# An antibody Fv against a bacterial acylphosphatase

The target was a bacterial acylphosphatase, and the binder an antibody Fv. Heavy-chain (HC) and light-chain (LC) residues are numbered sequentially along each chain, and residues without a chain label belong to the target. All structures and binding outcomes were computed rather than measured.

Target sequence: MRSVKLKIYGKVQGVYFRVHTQENARQLSLNGYVKNCPDGTVEALAEGDDKNVEAFIEWCRKGPIEASVLRVDIHESTVKNYSGFAILRD

Starting design: VH: QVQLVQSGAEVKKPGASVKVSCKASGYTSTNGYINWVRQAPGQGLEWMGWIDVDDGETNYAQKVQGRVTMTADTSTSTAYMDLRSLRSDDTAVYYCARLLDDPEYGTYIGMAVWGQGTTVTVSS VL: DIVMTQTPLSLSVTPGQPASISCKSSQSLVYFFGRTYFYWYLQKPGQPPQLLIYEASNRFSGVPDRFSGSGSGTDFTLKISRVEAEDVGIYYCMQDLKSPHTFGQGTKVEIK

Predicted starting complex, target first:
């Protein structure tokens, strides 16, 4: 069981990033969230099986086809037992 | 059962603006992505853009960039499409369509549920 | 832009006979995890489009099993095993992999 918090930099908003992130997290049986940040980045938290968390990180480095991901900052997090994978709005 | 109910038909002159509304009814949508698609008489379907109604993120088709503004009011579950500087070739039926992301489908589904359409006629 | 090309543009079908519609995309619609960003819609006369098939081959809720979708990558097919009178209308393929989201030109299906 692993939990990571990601900050995703680049052309990552307005490109369906959050929808694709939710889809991929669900296919990987990961719980957590994704949201757009005011600074133009995308933030995601994913918790679940270690191998699937690694696959999710690798997906975030590429992003949806219209995105240009420049950098992904990865921070280990404590498992918080999220229910499902949600798109968060402020 | 979710339904999208759009505002009524509009007749406009060239140079005017039109604002079409799209209200979700039945039960609350969990995902706020609304697409706008138009269909000129006897023609196919043309995507105009989408809005995430929960935070206002948009993506507009380049053909209408600069003339379109999509907005939303989450308190009324209503999305709006405002098209300015109307031309005769903007005469079309305008549809809203929403994305579904219900886990039952195992994936998200773009443009799964459609409104009834709003006829906009631009005549000189 | 991803161009979606439908063939044929018109079909006249005897009731109870099969029909087949092809759609080709100008680039692959398969991306990460093998998801296919491809849909079929039917627009019956005087109605908005309605979803038939998502992810190339999955029938949407309430769609009769005489409708089937197949294909991957760039080549997609919608089959109707036995055309009924209620199947009359214009069929559109659509992709949402890239903006702008694009539709095929439409295939008009009529009963003869």
């Amino acid at each position: 069981m692993r939990s990571v918090k990601l900050k995703i930099y680049g052309k990552v908003q307005g490109v369906y990033f959050r929808v694709h992130t939710q889809e991929n997290a669900r296919q990987l049986s990961l719980n957590g969230y994704v949201k757009n940040c005011p600074d133009g980045t995308v933030e995601a938290l994913a918790e679940g099986d270690d191998k699937n968390v690694e696959a999710f990180i690798e997906w975030c480095r590429k992003g949806p086809i219209e995105a240009s991901v420049l950098r992904v900052d990865i921070h280990e997090s404590t498992v918080k037992n999220y229910s499902g994978f949600a798109i968060l709005r402020d | 059962q979710v339904q999208l109910v759009q505002s009524g038909a509009e007749v406009k002159k060239p140079g005017a603006s039109v604002k079409v509304s799209c209200k979700a009814s039945g039960y609350t949508s969990t995902n706020g992505y609304i697409n706008w698609v138009r269909q000129a008489p006897g023609q196919g379907l043309e995507w105009m853009g989408w809005i995430d109604v929960d935070d206002g993120e948009t993506n507009y088709a380049q053909k209408v960039q600069g003339r379109v503004t999509m907005t939303a009011d989450t308190s009324t579950s209503t999305a709006y499409m405002d098209l300015r500087s109307l031309r005769s070739d903007d005469t079309a039926v305008y549809y809203c369509a929403r994305l579904l992301d219900d886990p039952e489908y195992g994936t998200y589904i773009g443009m799964a549920v459609w409104g009834q359409g709003t006829t906009v006629t631009v005549s000189s | 832009d991803i161009v979606m090309t439908q063939t044929p543009l018109s079909l006249s079908v005897t009731p109870g006979q099969p029909a087949s519609i092809s759609c080709k995309s100008s680039q692959s619609l398969v991306y990460f995890f093998g998801r296919t960003y491809f849909y079929w819609y039917l627009q019956k006369p005087g109605q908005p489009p309605q979803l038939l098939i998502y992810e190339a081959s999955n029938r949407f809720s309430g769609v009769p099993d005489r409708f089937s979708g197949s294909g991957s990558g760039t080549d997609f097919t919608l089959k109707i095993s036995r055309v009924e009178a209620e199947d009359v209308g214009i069929y559109y393929c659509m992709q949402d992999l890239k903006s702008p989201h694009t539709f095929g030109q439409g295939t008009k299906v009529e009963i003869k």

The starting design straddled the helix running from Arg18 to Leu28. On one side, HC Asp52, Asp54, Asp55 and Glu57 faced Arg18 and Arg89, while HC Tyr33 and Trp50 lay against Tyr16. HC Tyr108 and LC Tyr37 rested on the helix itself. On the other side, light-chain aromatics covered Trp59 and the loop around Ile65. Each mutant was built on, and compared with, the best design so far, called the working design.

1. HC D101E was predicted to bind about as tightly as the starting design. The aspartate had reached Arg26 through a backbone hydrogen bond, whereas the longer glutamate formed a salt bridge with it. Hydrogen bonds appeared at Gln22 and Arg26 but vanished at Glu23 and Glu66, perhaps cancelling out. The mutation was not kept.

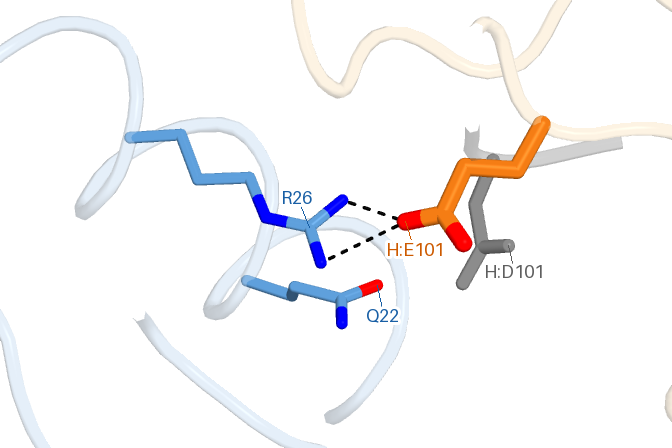
HC D101E beside Gln22 and Arg26, with the old side chain gray, the new one orange and target residues blue. Here and below, any dashes link polar atoms that lie close in one sampled model; the discussion ignores those that don't recur across predictions.

2. HC E57W was predicted to bind far more weakly. The glutamate in CDR-H2 had paired with Arg18 and hydrogen-bonded to Asn36 and the Gly14 backbone. A bulky, neutral indole probably could not replace this network, although the mutant's placement was too uncertain to show it.

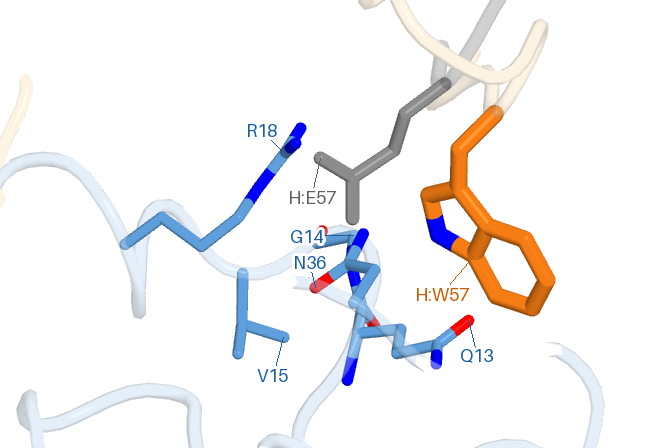
HC E57W near Gly14, Arg18 and Asn36.

3. With HC D52G/Y108D, predicted binding was weaker. HC Asp52 had bridged Arg18 and Arg89, and HC Tyr108 had covered Val19 and Glu23. The mutant could not be positioned reliably, and either the lost salt bridges or a new carboxylate near Glu23 might have been responsible.

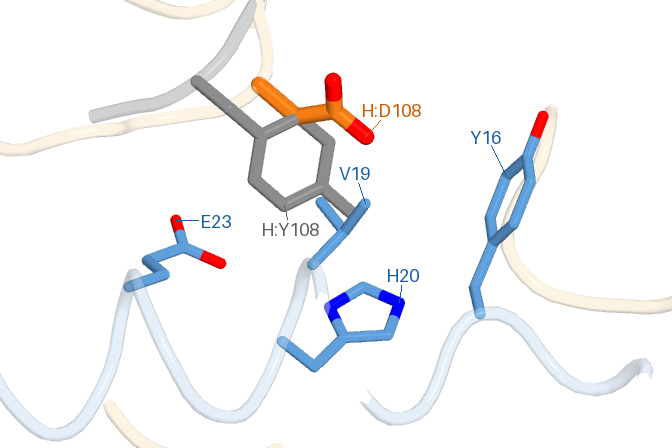
HC Y108D with Tyr16, Val19, His20 and Glu23.

4. LC Y31L/Y37L was predicted to bind much more weakly. In CDR-L1, LC Tyr31 had lain against Pro64 and Ile65 while hydrogen-bonding to the Gly63 backbone, and LC Tyr37 had both touched and hydrogen-bonded to His20. Leucine lacks the ring and the hydroxyl, a plausible cost at either site, though no dependable pose emerged.

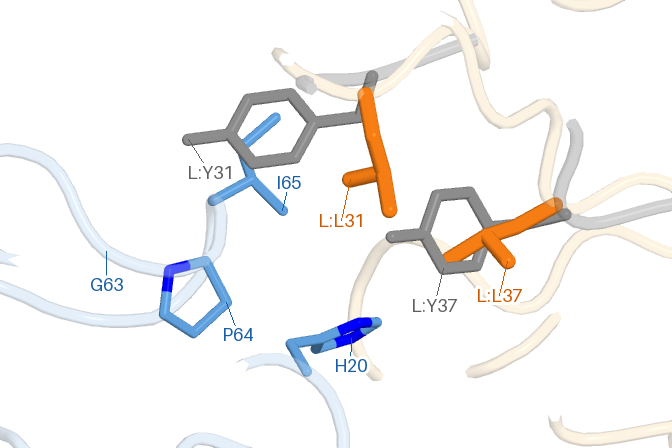
LC Y31L/Y37L with His20, Gly63, Pro64 and Ile65.

5. HC N31D/LC Y31D also gave far weaker predicted binding. The asparagine had only grazed Gln22, Ile87 and Arg89, so suspicion fell mainly on the light chain, where a small charged group replaced the ring against Pro64 and Ile65. The modelled complex was too doubtful to confirm this.

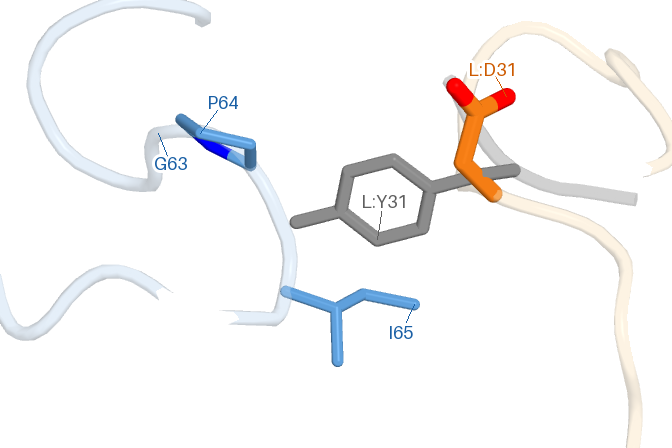
LC Y31D beside Gly63, Pro64 and Ile65.

6. LC S99R was predicted to bind far more weakly. The serine in CDR-L3 had hydrogen-bonded to Glu66 through both backbone and side chain. Arginine might have paired with that glutamate, but no credible binding mode was found. Its long, charged side chain may have been hard to accommodate.

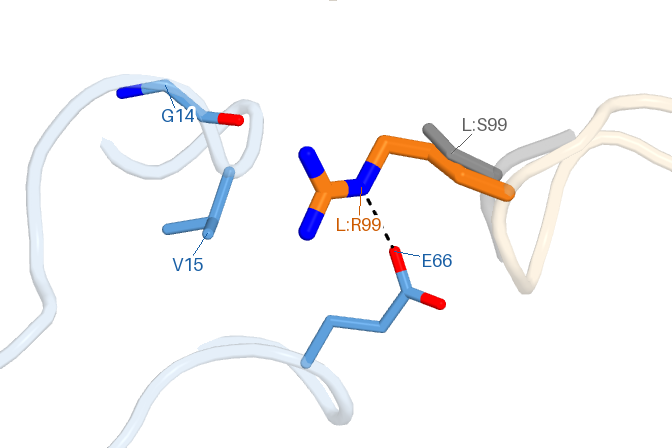
LC S99R near Gly14, Val15 and Glu66.

7. For LC Y31V/F33Y, the prediction was much weaker binding. Valine presumably lacked the reach of LC Tyr31 toward the Gly63 loop, while the second mutation added a hydroxyl to a ring that had touched Asn24 and Leu28. The geometry was uncertain, and the two effects could not be separated.

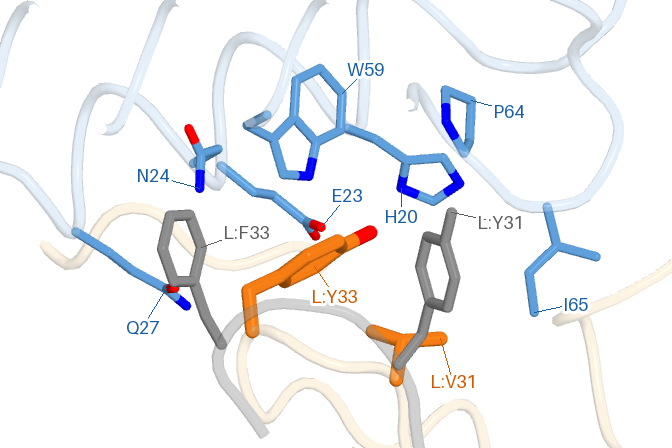
LC Y31V/F33Y amid His20, Asn24, Trp59, Pro64 and Ile65.

8. HC W50D/Y105R was predicted to bind more tightly and became the working design. The tryptophan had leaned on Gly14 and Tyr16; the aspartate stayed against Tyr16 and added a hydrogen bond to it. HC Asn59 traded its bond to Gly14 for contact with Tyr16, and LC Ser99 lost its side-chain bond to Glu66. HC Arg105 merely brushed Gln27, replacing a tyrosine with no lasting contact. A better fit around Tyr16 seemed the likelier cause, but neither mutation was tested alone.

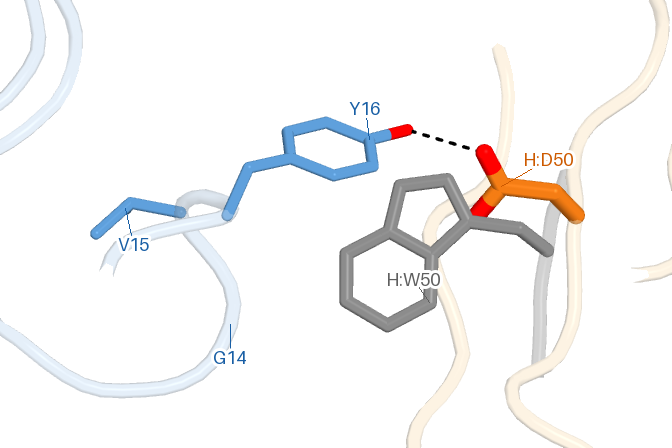
HC W50D with Gly14, Val15 and Tyr16.

9. LC F33E/Y37A was predicted to bind far more weakly than the new working design. LC Phe33 had occupied a largely nonpolar patch formed by Asn24, Leu28, Ala55 and Trp59, probably a poor home for a carboxylate. Alanine also removed the ring and hydroxyl that had met His20. Where the mutant sat remained unclear.

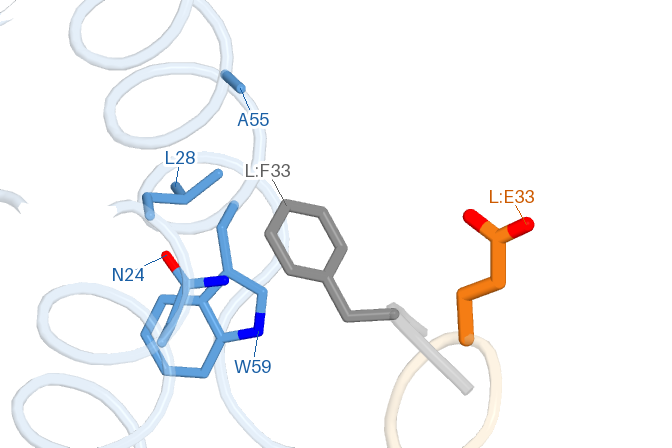
LC F33E, overlaid on the earlier design's pose, with Asn24, Leu28, Ala55 and Trp59.

10. HC Y33V/N59R led to much weaker predicted binding. Both original residues had flanked Tyr16, and HC Tyr33 had also reached Val19. Shrinking one while enlarging and charging the other may have spoiled that enclosure, although there was no trustworthy pose to inspect.

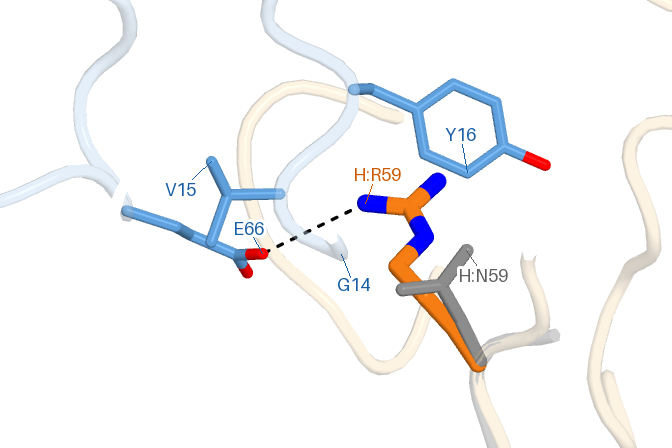
HC N59R near Gly14, Val15, Tyr16 and Glu66.

11. HC T107L was predicted to bind more tightly and was carried forward. In the working design, this CDR-H3 threonine had only skimmed Glu23 and Gln27. Leucine settled against both, and the neighboring HC Tyr108 gained a hydrogen bond to Gln22. Polar side chains have nonpolar methylene stems, which the larger leucine probably covered better.

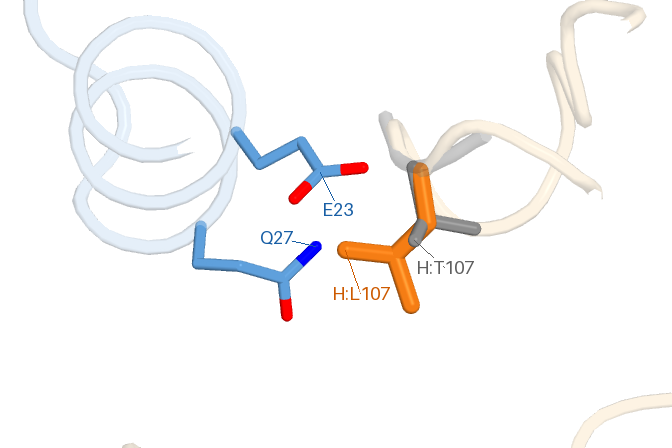
HC T107L beside Glu23 and Gln27.

12. HC G32P/LC S99L was predicted to bind far more tightly, and both mutations joined the working design. Proline touched Val19, where glycine had made no stable contact, and may have stiffened CDR-H1. Leucine kept the backbone hydrogen bond to Glu66 while nestling against that residue and Tyr16, a space that apparently suited a compact nonpolar group better than arginine. HC Thr30 engaged Arg26, and HC Asp55 gained a salt bridge to Arg89. Meanwhile, LC Phe33 left Asn24 and Leu28, and LC Tyr37 lost its hydrogen bond to His20. Each mutation's share of the gain was unknown.

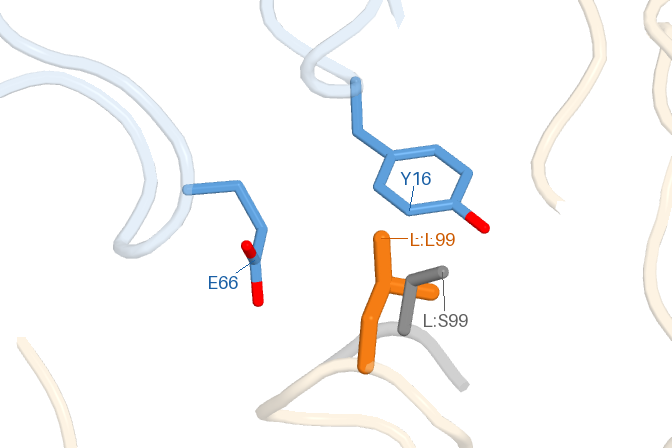
LC S99L with Tyr16 and Glu66.

13. HC L107Q/LC L97E was predicted to bind much more weakly. The heavy-chain leucine had covered Glu23 and Gln27, and the light-chain one had touched Ile65. Polar replacements plausibly weakened either contact, particularly a charge beside isoleucine, but the mutant's orientation was unresolved.

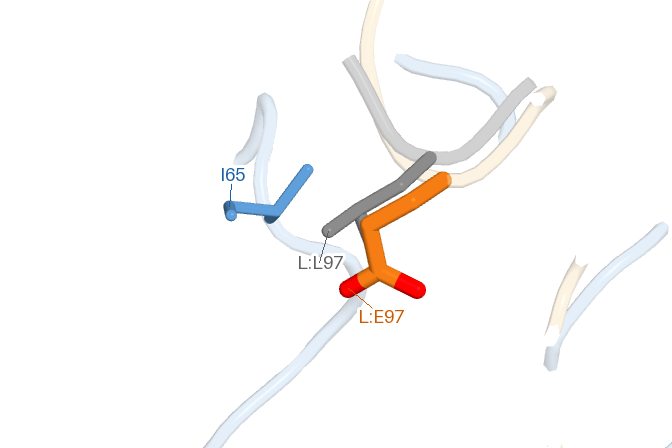
LC L97E, overlaid on the earlier design's pose, beside Ile65.

14. With HC D52E/Y108D, predicted binding fell sharply. Glutamate kept the salt bridge to Arg89 but lost that to Arg18. HC Asp108 retained a backbone hydrogen bond to Glu23, yet gave up the tyrosine's contacts with Val19 and Gln22 and set a negative charge beside Glu23. Either change could have outweighed the contacts gained elsewhere, including a salt bridge from HC Asp101 to Arg26.

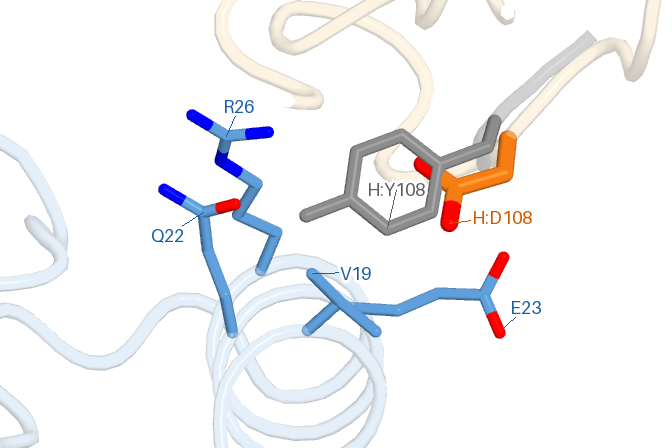
HC Y108D with Val19, Gln22, Glu23 and Arg26.

15. LC Y31S was predicted to bind far more weakly. By this stage the tyrosine touched Trp59, Lys62, Pro64 and Ile65 and hydrogen-bonded to the backbone of Gly63 and Ile65. Serine held none of these, and the adjacent LC Phe32 and Phe33 lost contact with Glu58 and Ala55, respectively. This single mutation suggested that a hydroxyl was of little use without the ring to position it.

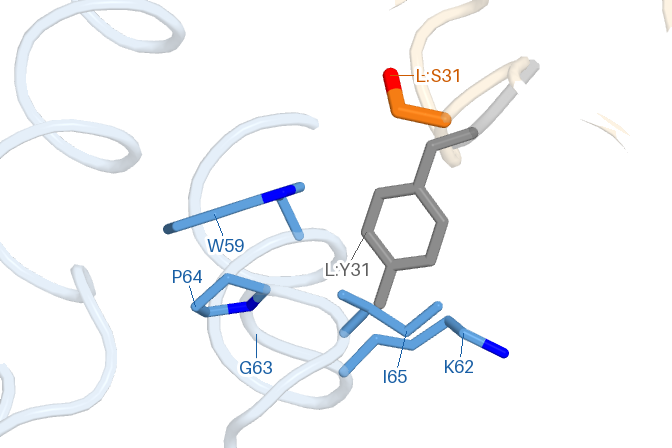
LC Y31S with Trp59, Lys62, Gly63, Pro64 and Ile65.

16. HC E57W, now on the updated working design, was again predicted to bind far more weakly. Tryptophan lay against Gln13 and Gly14 and hydrogen-bonded to Gln13, but the glutamate's links to Arg18 and Asn36 were gone. CDR-H1 also rearranged, with HC Thr30 leaving Arg26 and HC Pro32 moving from Val19 to Arg18. The new contacts apparently could not repay these losses.

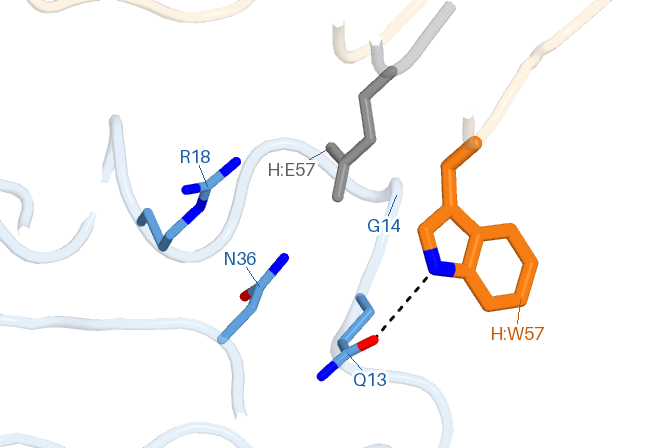
HC E57W with Gln13, Gly14, Arg18 and Asn36.

17. LC Y37S gave much weaker predicted binding. The tyrosine had rested against His20, whereas serine made no persistent contact. LC Tyr31 shifted toward His20, losing Lys62 and its hydrogen bond to Gly63, and LC Phe33 returned to Asn24 and Leu28. The ring of LC Tyr37 thus seemed both to cover His20 and to hold its neighbors in place.

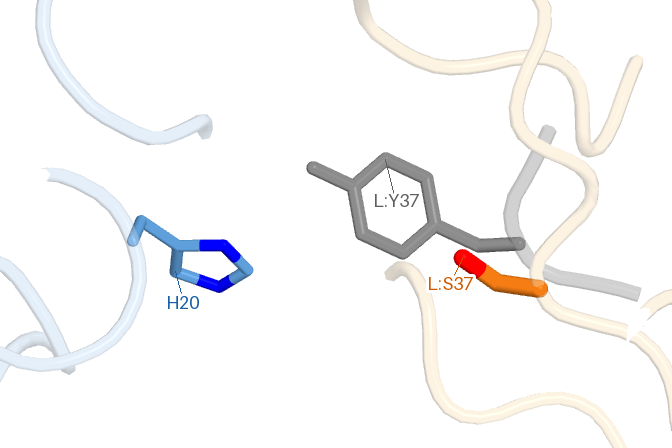
LC Y37S beside His20.

The best design overall was mutant 12, carrying HC G32P/W50D/Y105R/T107L and LC S99L. It was predicted to bind far more tightly than the starting design, with a confidently modelled interface.

Final design: VH: QVQLVQSGAEVKKPGASVKVSCKASGYTSTNPYINWVRQAPGQGLEWMGDIDVDDGETNYAQKVQGRVTMTADTSTSTAYMDLRSLRSDDTAVYYCARLLDDPERGLYIGMAVWGQGTTVTVSS VL: DIVMTQTPLSLSVTPGQPASISCKSSQSLVYFFGRTYFYWYLQKPGQPPQLLIYEASNRFSGVPDRFSGSGSGTDFTLKISRVEAEDVGIYYCMQDLKLPHTFGQGTKVEIK

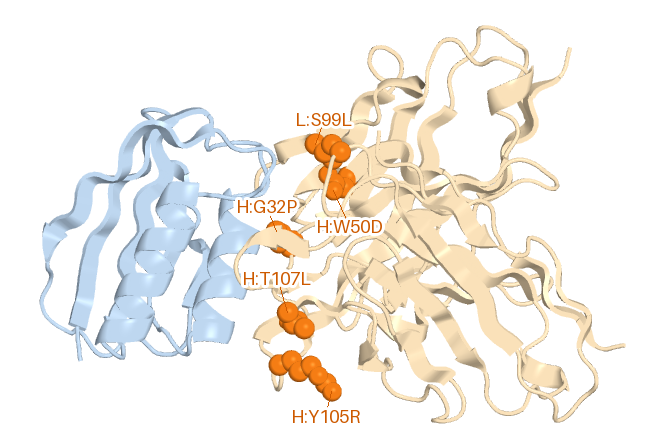
The final complex, with the target pale blue, the binder pale orange and side chains that differ from the start shown as orange spheres.

Against this target, the predictions favored aromatic rings over the helices and adjoining loop, with an acidic cluster facing the arginines. Single mutations gave the clearest support to LC Tyr31 at the Gly63 loop, LC Tyr37 on His20, HC Glu57 at Arg18 and Asn36, and HC Leu107 over Glu23 and Gln27. Paired mutations were consistent with keeping HC Asp52 between Arg18 and Arg89, HC Tyr108 on the helix, and HC Tyr33, Asp50 and Asn59 around Tyr16. They likewise pointed to nonpolar side chains at HC Pro32 and LC Phe33, Leu97 and Leu99. The predictions disfavored shrinking the interface tyrosines, placing tryptophan at HC position 57 or arginine at LC position 99, and, less certainly, putting carboxylates against Glu23 or the nonpolar surfaces of Trp59 and Ile65.